Target, a bacterial response regulator (possibly a single domain of it): MLIVDDNADAAEMMAMLLSSYGHQVQTAGDAESTLRIANEFVPDVILLDIGLLGTDGHTVARILRRDPRFLGTILIALTGYGSARDRERSLESGFDHHVVKPAQIDQLLALIGTPDE

Starting binder, a 68-residue minibinder: PSPRERRIQRKLSEIERELKRILKKRPSDEGRRLLRIVRKLKKGKLYSLDEVEYQISLFHQGIKILEQ

Predicted starting complex, target first:
Amino acid sequence: MLIVDDNADAAEMMAMLLSSYGHQVQTAGDAESTLRIANEFVPDVILLDIGLLGTDGHTVARILRRDPRFLGTILIALTGYGSARDRERSLESGFDHHVVKPAQIDQLLALIGTPDE
Amino acid sequence: PSPRERRIQRKLSEIERELKRILKKRPSDEGRRLLRIVRKLKKGKLYSLDEVEYQISLFHQGIKILEQ
């Protein structure tokens, strides 16, 4: 899976949490590196912290949804904003789920599934 | 520094102390990485207060896993 967050420390901590449950995790700090890394290994899940990426996060989701290789990829928007308008924007951009920070690891694992399944 | 900033610094100091205790009892690379990050955050001013509170929640979840 791929974690996208321009907060490198938060990305490292989230990667460590998810790795403890058996996921193979890579991180990206911006939209360009997200698209490059996704093309290299085609992740099953992308977790995007769009509160920090803003418009770039929505753009990444739209680009990925236009590419057939990522039709099965779970796109999760992670944000500090939980309004109905924010949730609607996430769905319109092609995110499957909208999660308001702070996300509990159990909540994320329920959306992602286990790595051996 | 604001009262919110002081509360956040206290939480970061508590997290640092807990990580030191855990590492003394059970050394791990994951615990050492968390200790580096909390020390970096205590130096201040890299992130907004909302973002630091998010990272505090991640620290608590990480500590829980380390204590398993």

The site is a largely helical face of the target. Met13, Met16 and Leu17 form a nonpolar patch, with Asn7, Asp9 and Glu12 toward one end and Ser20 and Tyr21 toward the other. Alongside runs a target loop containing Lys101, Pro102, Ala103 and Gln104. The binder meets this face with its second and third helices and the loop between them.

All structures and binding changes here are a computational model's predictions, and none was observed experimentally. Each variant is built on and compared with the template, meaning the best design so far.

## Variant 1

Tyrosine 47 goes to asparagine, serine 57 to asparagine and leucine 58 to isoleucine. In the binder's loop, Tyr47 hydrogen-bonds to the target's Asn7 and Asp9. On helix 3, Ser57 touches the target's Pro102, and Leu58 its Ala10 and Met13.

The binder bearing these mutations is predicted to engage the target less tightly than the template does. Asn57 keeps the proline contact and Ile58 trades Ala10 for Met14, but Asn47 holds nothing steadily. The shorter side chain probably cannot reach tyrosine's hydrogen-bond partners, though the three effects cannot be separated.

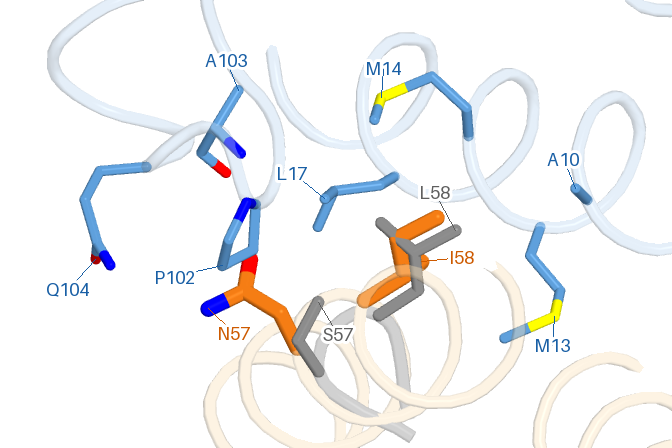
Leucine 58 to isoleucine and serine 57 to asparagine, with old side chains gray, new ones orange, and target residues including Met13, Met14 and Pro102 blue. Each close-up shows one of several predicted models, with close polar atoms joined by dashes; the description keeps to bonds found in a majority of the models.

## Variant 2

Isoleucine 37 goes to alanine and leucine 58 to methionine. Ile37, on helix 2, rests against the target's Asp9 and Met13, while Leu58 reaches Met13 from helix 3.

This variant binds much worse, according to the prediction. The model cannot place it reliably, so there are no new contacts to read. Altering two of Met13's partners at once may undo the central packing.

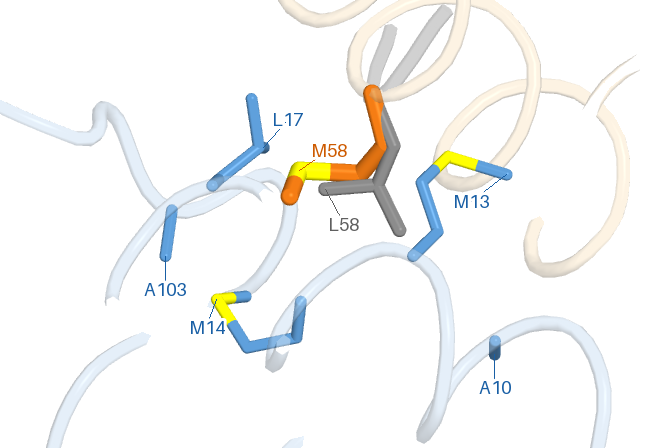
Leucine 58 to methionine, near the target's Ala10, Met13, Met14 and Leu17.

## Variant 3

Glutamate 51 goes to leucine and tyrosine 54 to phenylalanine, both on helix 3. Glu51 hydrogen-bonds to the target's Asn7 and lies near the like charge of its Asp5. Tyr54 contacts the target's Ala10, Lys101 and Pro102.

Predicted affinity after these mutations is sharply reduced. Phe54 reaches additional target residues (Met14, Leu78 and Ala103), but Leu51 only grazes its neighbors, and the binder's Tyr47 loses both hydrogen bonds. Extra nonpolar contact apparently does not make up for the polar network around Asn7.

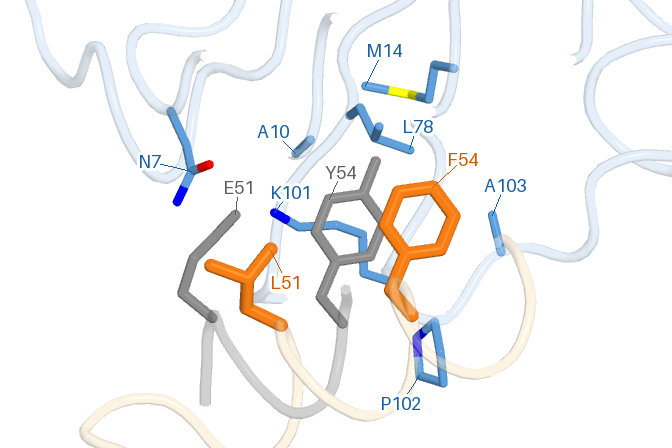
Tyrosine 54 to phenylalanine and glutamate 51 to leucine, with the target's Asn7, Leu78, Lys101 and Pro102.

## Variant 4

Isoleucine 37 goes to tryptophan. The isoleucine sits against the target's Asp9 and Met13.

Set against the template, this variant's predicted binding is judged far worse. No dependable bound arrangement emerges. The large indole ring probably does not fit where helix 2 meets the target helix.

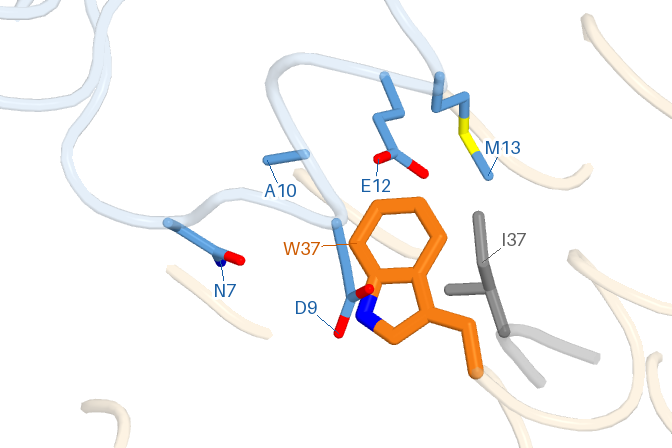
Isoleucine 37 to tryptophan, beside the target's Asp9, Glu12 and Met13.

## Variant 5

Phenylalanine 59 goes to isoleucine and glutamine 61 to aspartate, both on helix 3. Phe59 touches the target's Met13. Gln61 lies against the target's Leu17 and Gln104 and hydrogen-bonds to the backbone of its Ala103 and Ile105.

On a first look at the prediction, the pair seems to hurt binding badly. Ile59 still meets Met13, whereas Asp61 keeps only Leu17, and the binder's Tyr47 loses its bond to the target's Asp9. Position 61 is the likelier cause, since aspartate is shorter than glutamine and has no amide to donate a hydrogen bond.

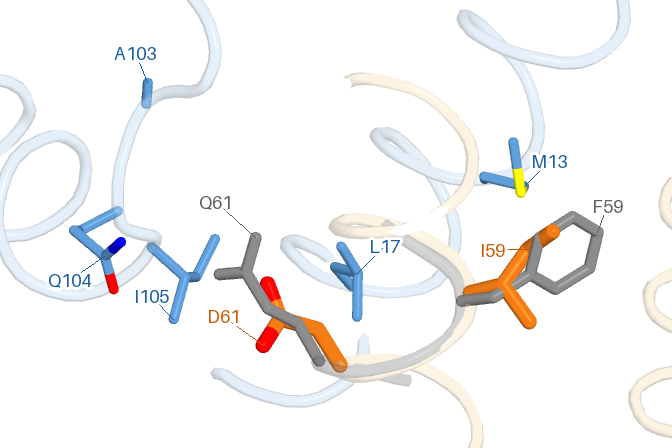
Glutamine 61 to aspartate and phenylalanine 59 to isoleucine, with the target's Met13, Leu17, Ala103 and Ile105.

## Variant 6

Glutamate 51 goes to tryptophan. The glutamate is hydrogen-bonded to the target's Asn7, close to its Asp5.

The binder bearing Trp51 is expected to engage the target far less tightly than the template does. Its position on the target cannot be modelled with confidence. As with leucine, the carboxylate that bonds to Asn7 is gone, and here bulk may add to the cost.

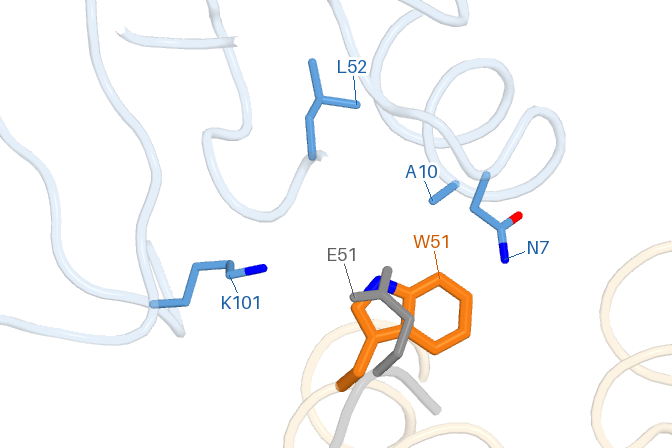
Glutamate 51 to tryptophan, near the target's Asn7, Leu52 and Lys101.

## Variant 7

Glutamate 30 goes to phenylalanine and arginine 33 to leucine. Both original residues lie on helix 2 and touch the target's Met16.

This variant probably binds about equally, going by the model. Both new residues keep Met16, with Phe30 adding the target's Leu17 and Leu33 its Glu12. Meanwhile the binder's Leu34 leaves Met16 and its Ile65 leaves the target's Ser20, so gains and losses may cancel. The template stays.

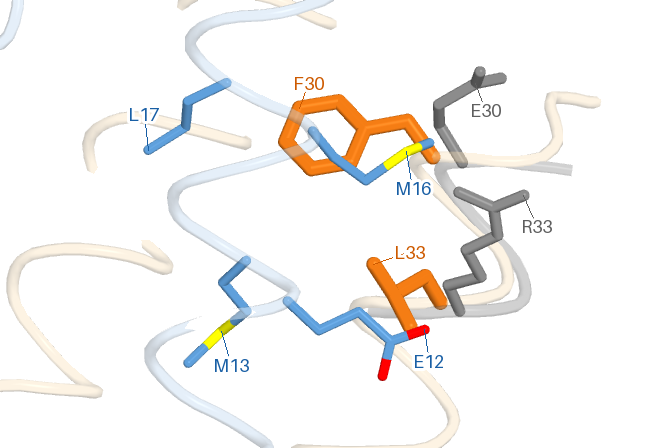
Arginine 33 to leucine and glutamate 30 to phenylalanine, with the target's Glu12, Met16 and Leu17.

## Variant 8

Arginine 33 goes to tryptophan. The arginine leans on the target's Met16.

Computed affinity after this mutation is greatly reduced. Trp33 spreads over the target's Glu12, Met13 and Met16, but the binder's Ile37 loses Met13 and its Tyr54 loses the target's Pro102. Leucine was tolerated here in variant 7, so the trouble is probably the ring displacing other contacts rather than the missing charge.

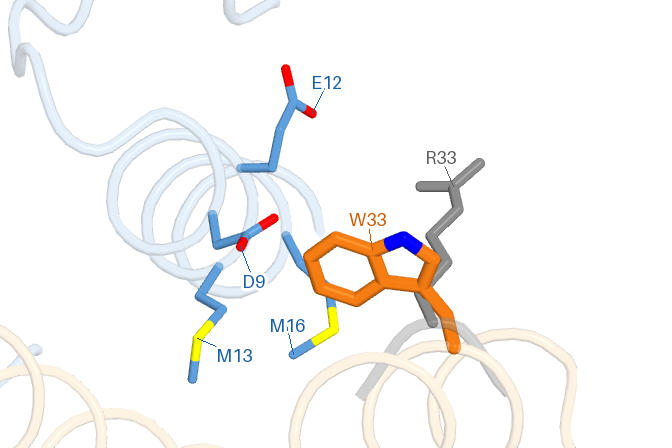
Arginine 33 to tryptophan, by the target's Glu12, Met13 and Met16.

## Variant 9

Arginine 36 goes to asparagine, isoleucine 37 to lysine and isoleucine 65 to serine. Arg36 just brushes the target's Glu12, and Ile37 contacts its Asp9 and Met13. Ile65, late in helix 3, covers the target's Leu17, Ser20 and Tyr21.

Compared with the template, modelled binding is judged worse. Lys37 forms salt bridges with Asp9 and Glu12 and still touches Met13, but Asn36 has no stable partner and Ser65 hardly reaches the target. Exposed salt bridges often yield little, and these may not repay the nonpolar cover lost at position 65.

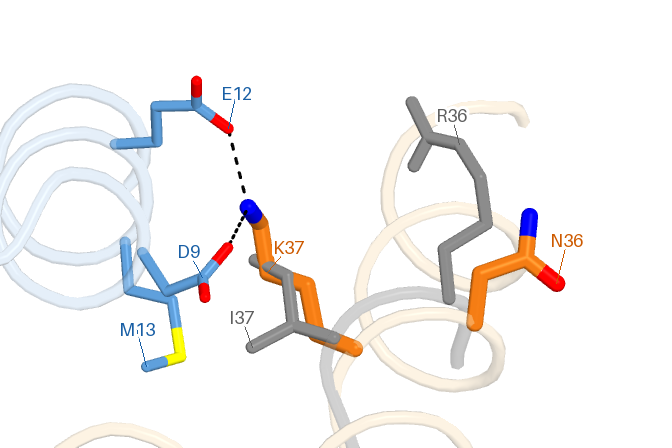
Isoleucine 37 to lysine and arginine 36 to asparagine, facing the target's Asp9, Glu12 and Met13.

## Variant 10

Glutamine 55 goes to methionine. From helix 3, the glutamine touches the target's Met13.

At first reading, the mutation seems to help predicted binding. Met55 retains Met13 and extends to the target's Asp9 and Ala10. A flexible nonpolar chain likely suits the methionine and alanine surface better than an amide does. This variant becomes the template.

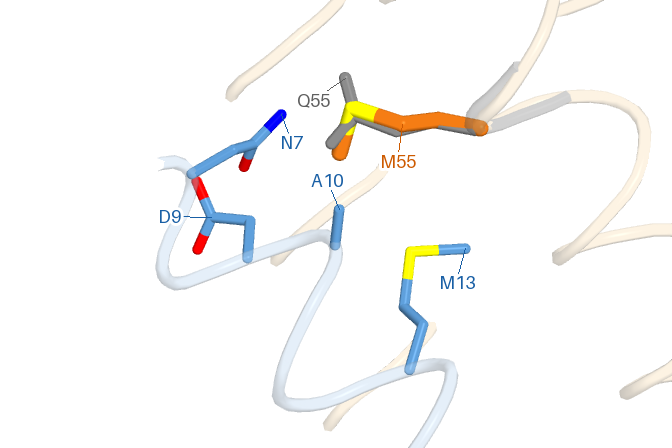
Glutamine 55 to methionine, against the target's Asp9, Ala10 and Met13.

## Variant 11

Glutamate 51 goes to isoleucine. In the current template, Glu51 hydrogen-bonds to the target's Asn7, touches its Leu52 and forms a salt bridge with its Lys101, while lying near its acidic Asp5 and Asp49.

The binder bearing Ile51 is predicted to engage the target less tightly than the template does. Only the Leu52 contact survives. Leucine, tryptophan and isoleucine all lack the carboxylate, which suggests that its polar bonding outweighs any repulsion from the nearby aspartates.

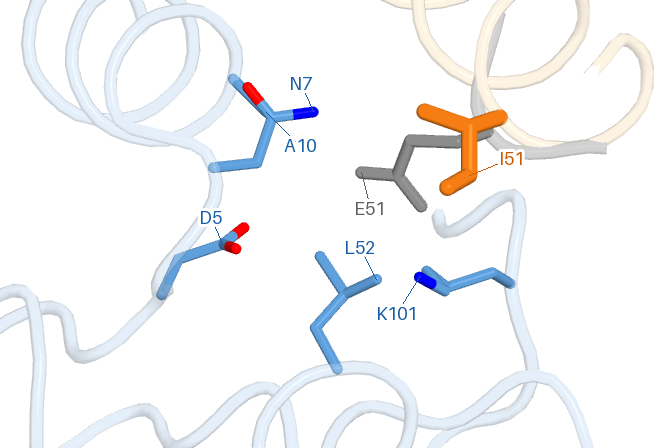
Glutamate 51 to isoleucine, among the target's Asp5, Asn7, Leu52 and Lys101.

## Variant 12

Glutamate 30 goes to valine. The glutamate's one target partner is Met16.

This variant is expected to bind about equally. Val30 also touches Met16, and the binder's Leu58 shifts from the target's Ala10 to its Leu17. Together with variant 7, this suggests that position 30 is undemanding. The mutation is not kept.

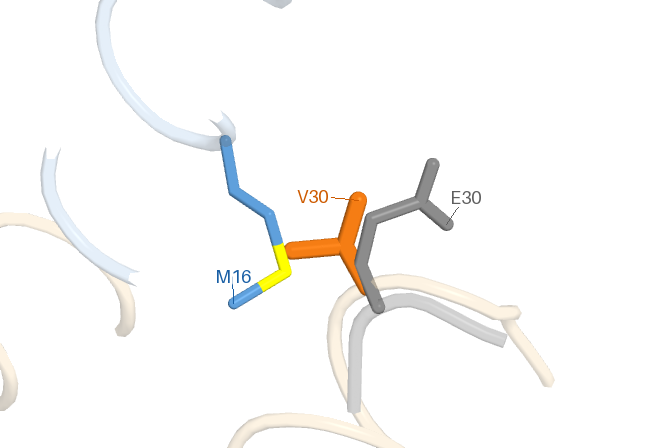
Glutamate 30 to valine, next to the target's Met16.

## Variant 13

Tyrosine 54 goes to aspartate and leucine 58 to tyrosine. In this template, Tyr54 lies against the target's Lys101 and Pro102, and Leu58, one turn along, against its Ala10 and Met13.

Predicted affinity after these mutations is improved. Asp54 keeps only Pro102, while Tyr58 spans the target's Met13, Met14, Pro102 and Ala103 and hydrogen-bonds to the Ala103 backbone. The binder's Glu51 loses its salt bridge to Lys101 but also escapes Asp5.

The new ring plausibly ties the target's helix to its loop, perhaps using room freed at position 54, though neither mutation is tested alone. Both join Met55 in the template.

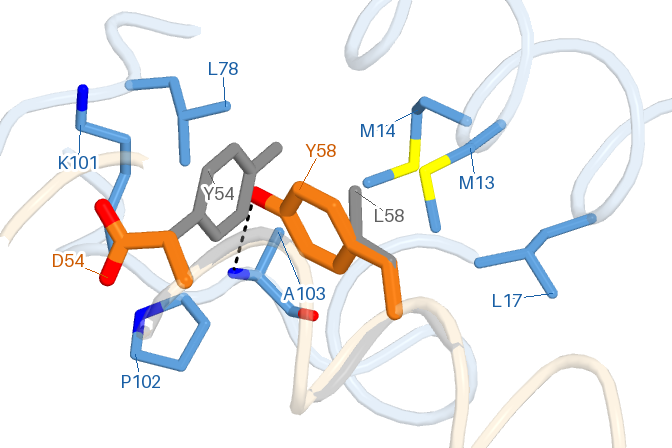
Leucine 58 to tyrosine and tyrosine 54 to aspartate, with the target's Met13, Met14, Pro102 and Ala103.

## Variant 14

Lysine 11 goes to glutamine. The lysine sits on binder helix 1 and has no lasting contact with the target.

Weighed against the template, computed binding is judged about equivalent. Gln11 finds no partner either, as is natural this far from the interface. The template keeps its lysine.

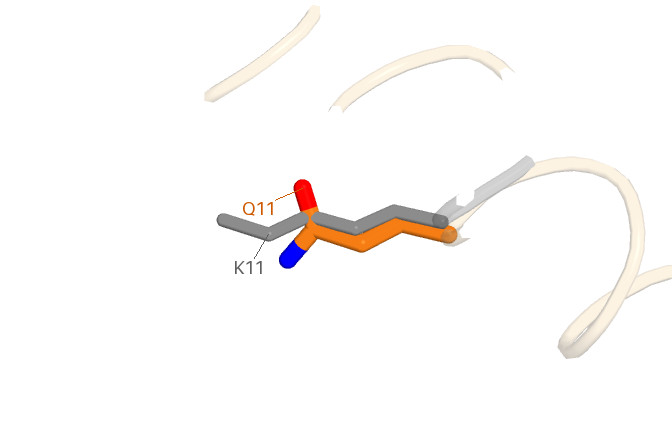
Lysine 11 to glutamine, with no target residue near enough to draw.

## Variant 15

Leucine 34 goes to tryptophan, isoleucine 37 to arginine and isoleucine 65 to asparagine. Leu34, on helix 2, contacts the target's Met13 and Met16. Ile37 meets its Asp9 and Met13, and Ile65 its Leu17, Ser20 and Tyr21.

In the model, this set appears to hurt binding severely. Trp34 adds Leu17, Arg37 forms a salt bridge with Asp9, and Asn65 hydrogen-bonds to Ser20 and Tyr21. However, position 37 gives up Met13, position 65 gives up Leu17, and the binder's Tyr58 loses its backbone hydrogen bond. As in variant 9, making both isoleucines polar seems a poor trade, although crowding by Trp34 could also contribute.

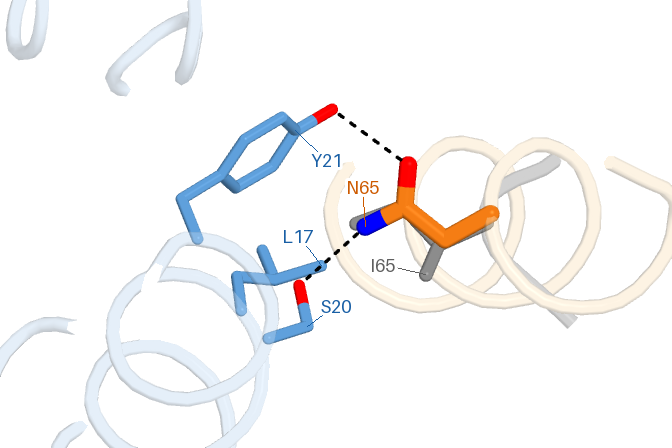
Isoleucine 65 to asparagine, by the target's Leu17, Ser20 and Tyr21.

## Variant 16

Proline 1 goes to serine, phenylalanine 59 to alanine and glutamate 67 to glutamine. Pro1 and Glu67, at opposite ends of the binder, make no consistent target contact. Phe59 touches the target's Met13.

The binder bearing these mutations is predicted to engage the target more tightly than the template does. Ser1 and Gln67 remain free, and Ala59 scarcely reaches Met13. Elsewhere, the binder's Ile37 gains the target's Glu12 and its Tyr58 gains Leu17. Removing the ring may let the helices settle closer, but the contacts do not establish which mutation matters. All three enter the template.

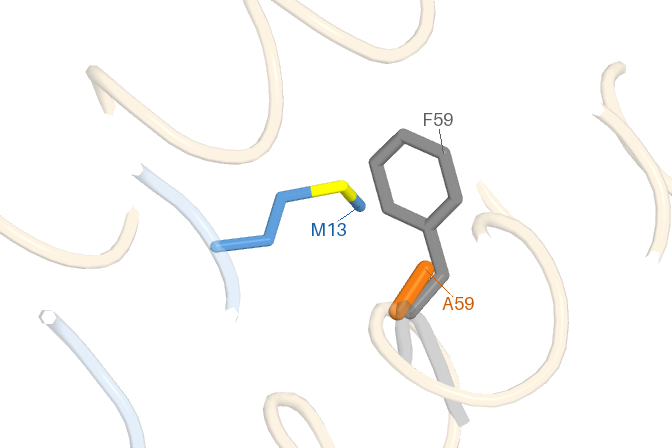
Phenylalanine 59 to alanine, near the target's Met13.

## Variant 17

Leucine 34 goes to phenylalanine and lysine 40 to arginine, both on helix 2. Leu34 touches the target's Met13 and Met16, and Lys40 lies against its Asp9 in a salt bridge.

This variant probably binds about equally, as modelled. Phe34 adds the target's Leu17, and Arg40 preserves the salt bridge. On the binder, Arg33 picks up the target's Glu12 and Met16 as Glu30 lets go of Met16. Both mutations conserve the original chemistry, which may explain the even result, and neither is kept.

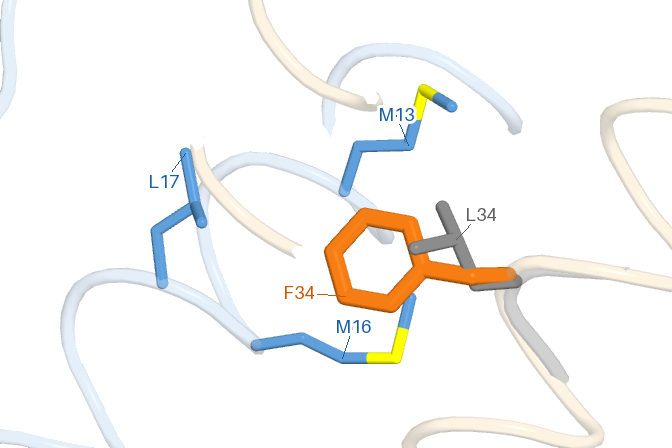
Leucine 34 to phenylalanine, with the target's Met13, Met16 and Leu17.

## Final design

The best design overall is variant 16: SSPRERRIQRKLSEIERELKRILKKRPSDEGRRLLRIVRKLKKGKLYSLDEVEDMISYAHQGIKILQQ

It differs from the start by Ser1, Asp54, Met55, Tyr58, Ala59 and Gln67. Its predicted binding is far better than the starting binder's, and its interface is modelled with confidence.

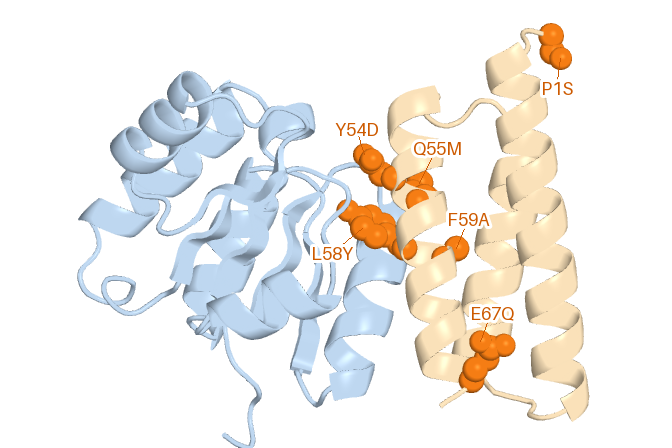
The final complex, with the target pale blue, the binder pale orange and the side chains that differ from the start as orange spheres.

## What this target wants

The predictions favor close nonpolar packing around the target's Met13, supplied by binder Leu34, Ile37, Met55 and Tyr58, with Ile65 covering the target's Leu17 and Tyr21. Methionine at 55 is the only gain traced to a single mutation. Tyrosine at 58 is favored together with aspartate at 54, and position 59 needs no large side chain.

Around that center, the predictions favor polar groups long enough to reach their partners. Binder Tyr47 and Glu51 bond to the target's Asn7, a positive residue at 40 pairs with its Asp9, and Gln61 and Tyr58 bond to its backbone at Ala103. The evidence is most direct for Glu51, since the others change only in combination. Binder positions 11 and 30 appear permissive.

The predictions disfavor tryptophan at binder positions 33, 37 and 51, and nonpolar replacements for Glu51. They also disfavor combinations that shorten Tyr47 or Gln61, or that turn Ile37 and Ile65 polar, even when new salt bridges or hydrogen bonds appear.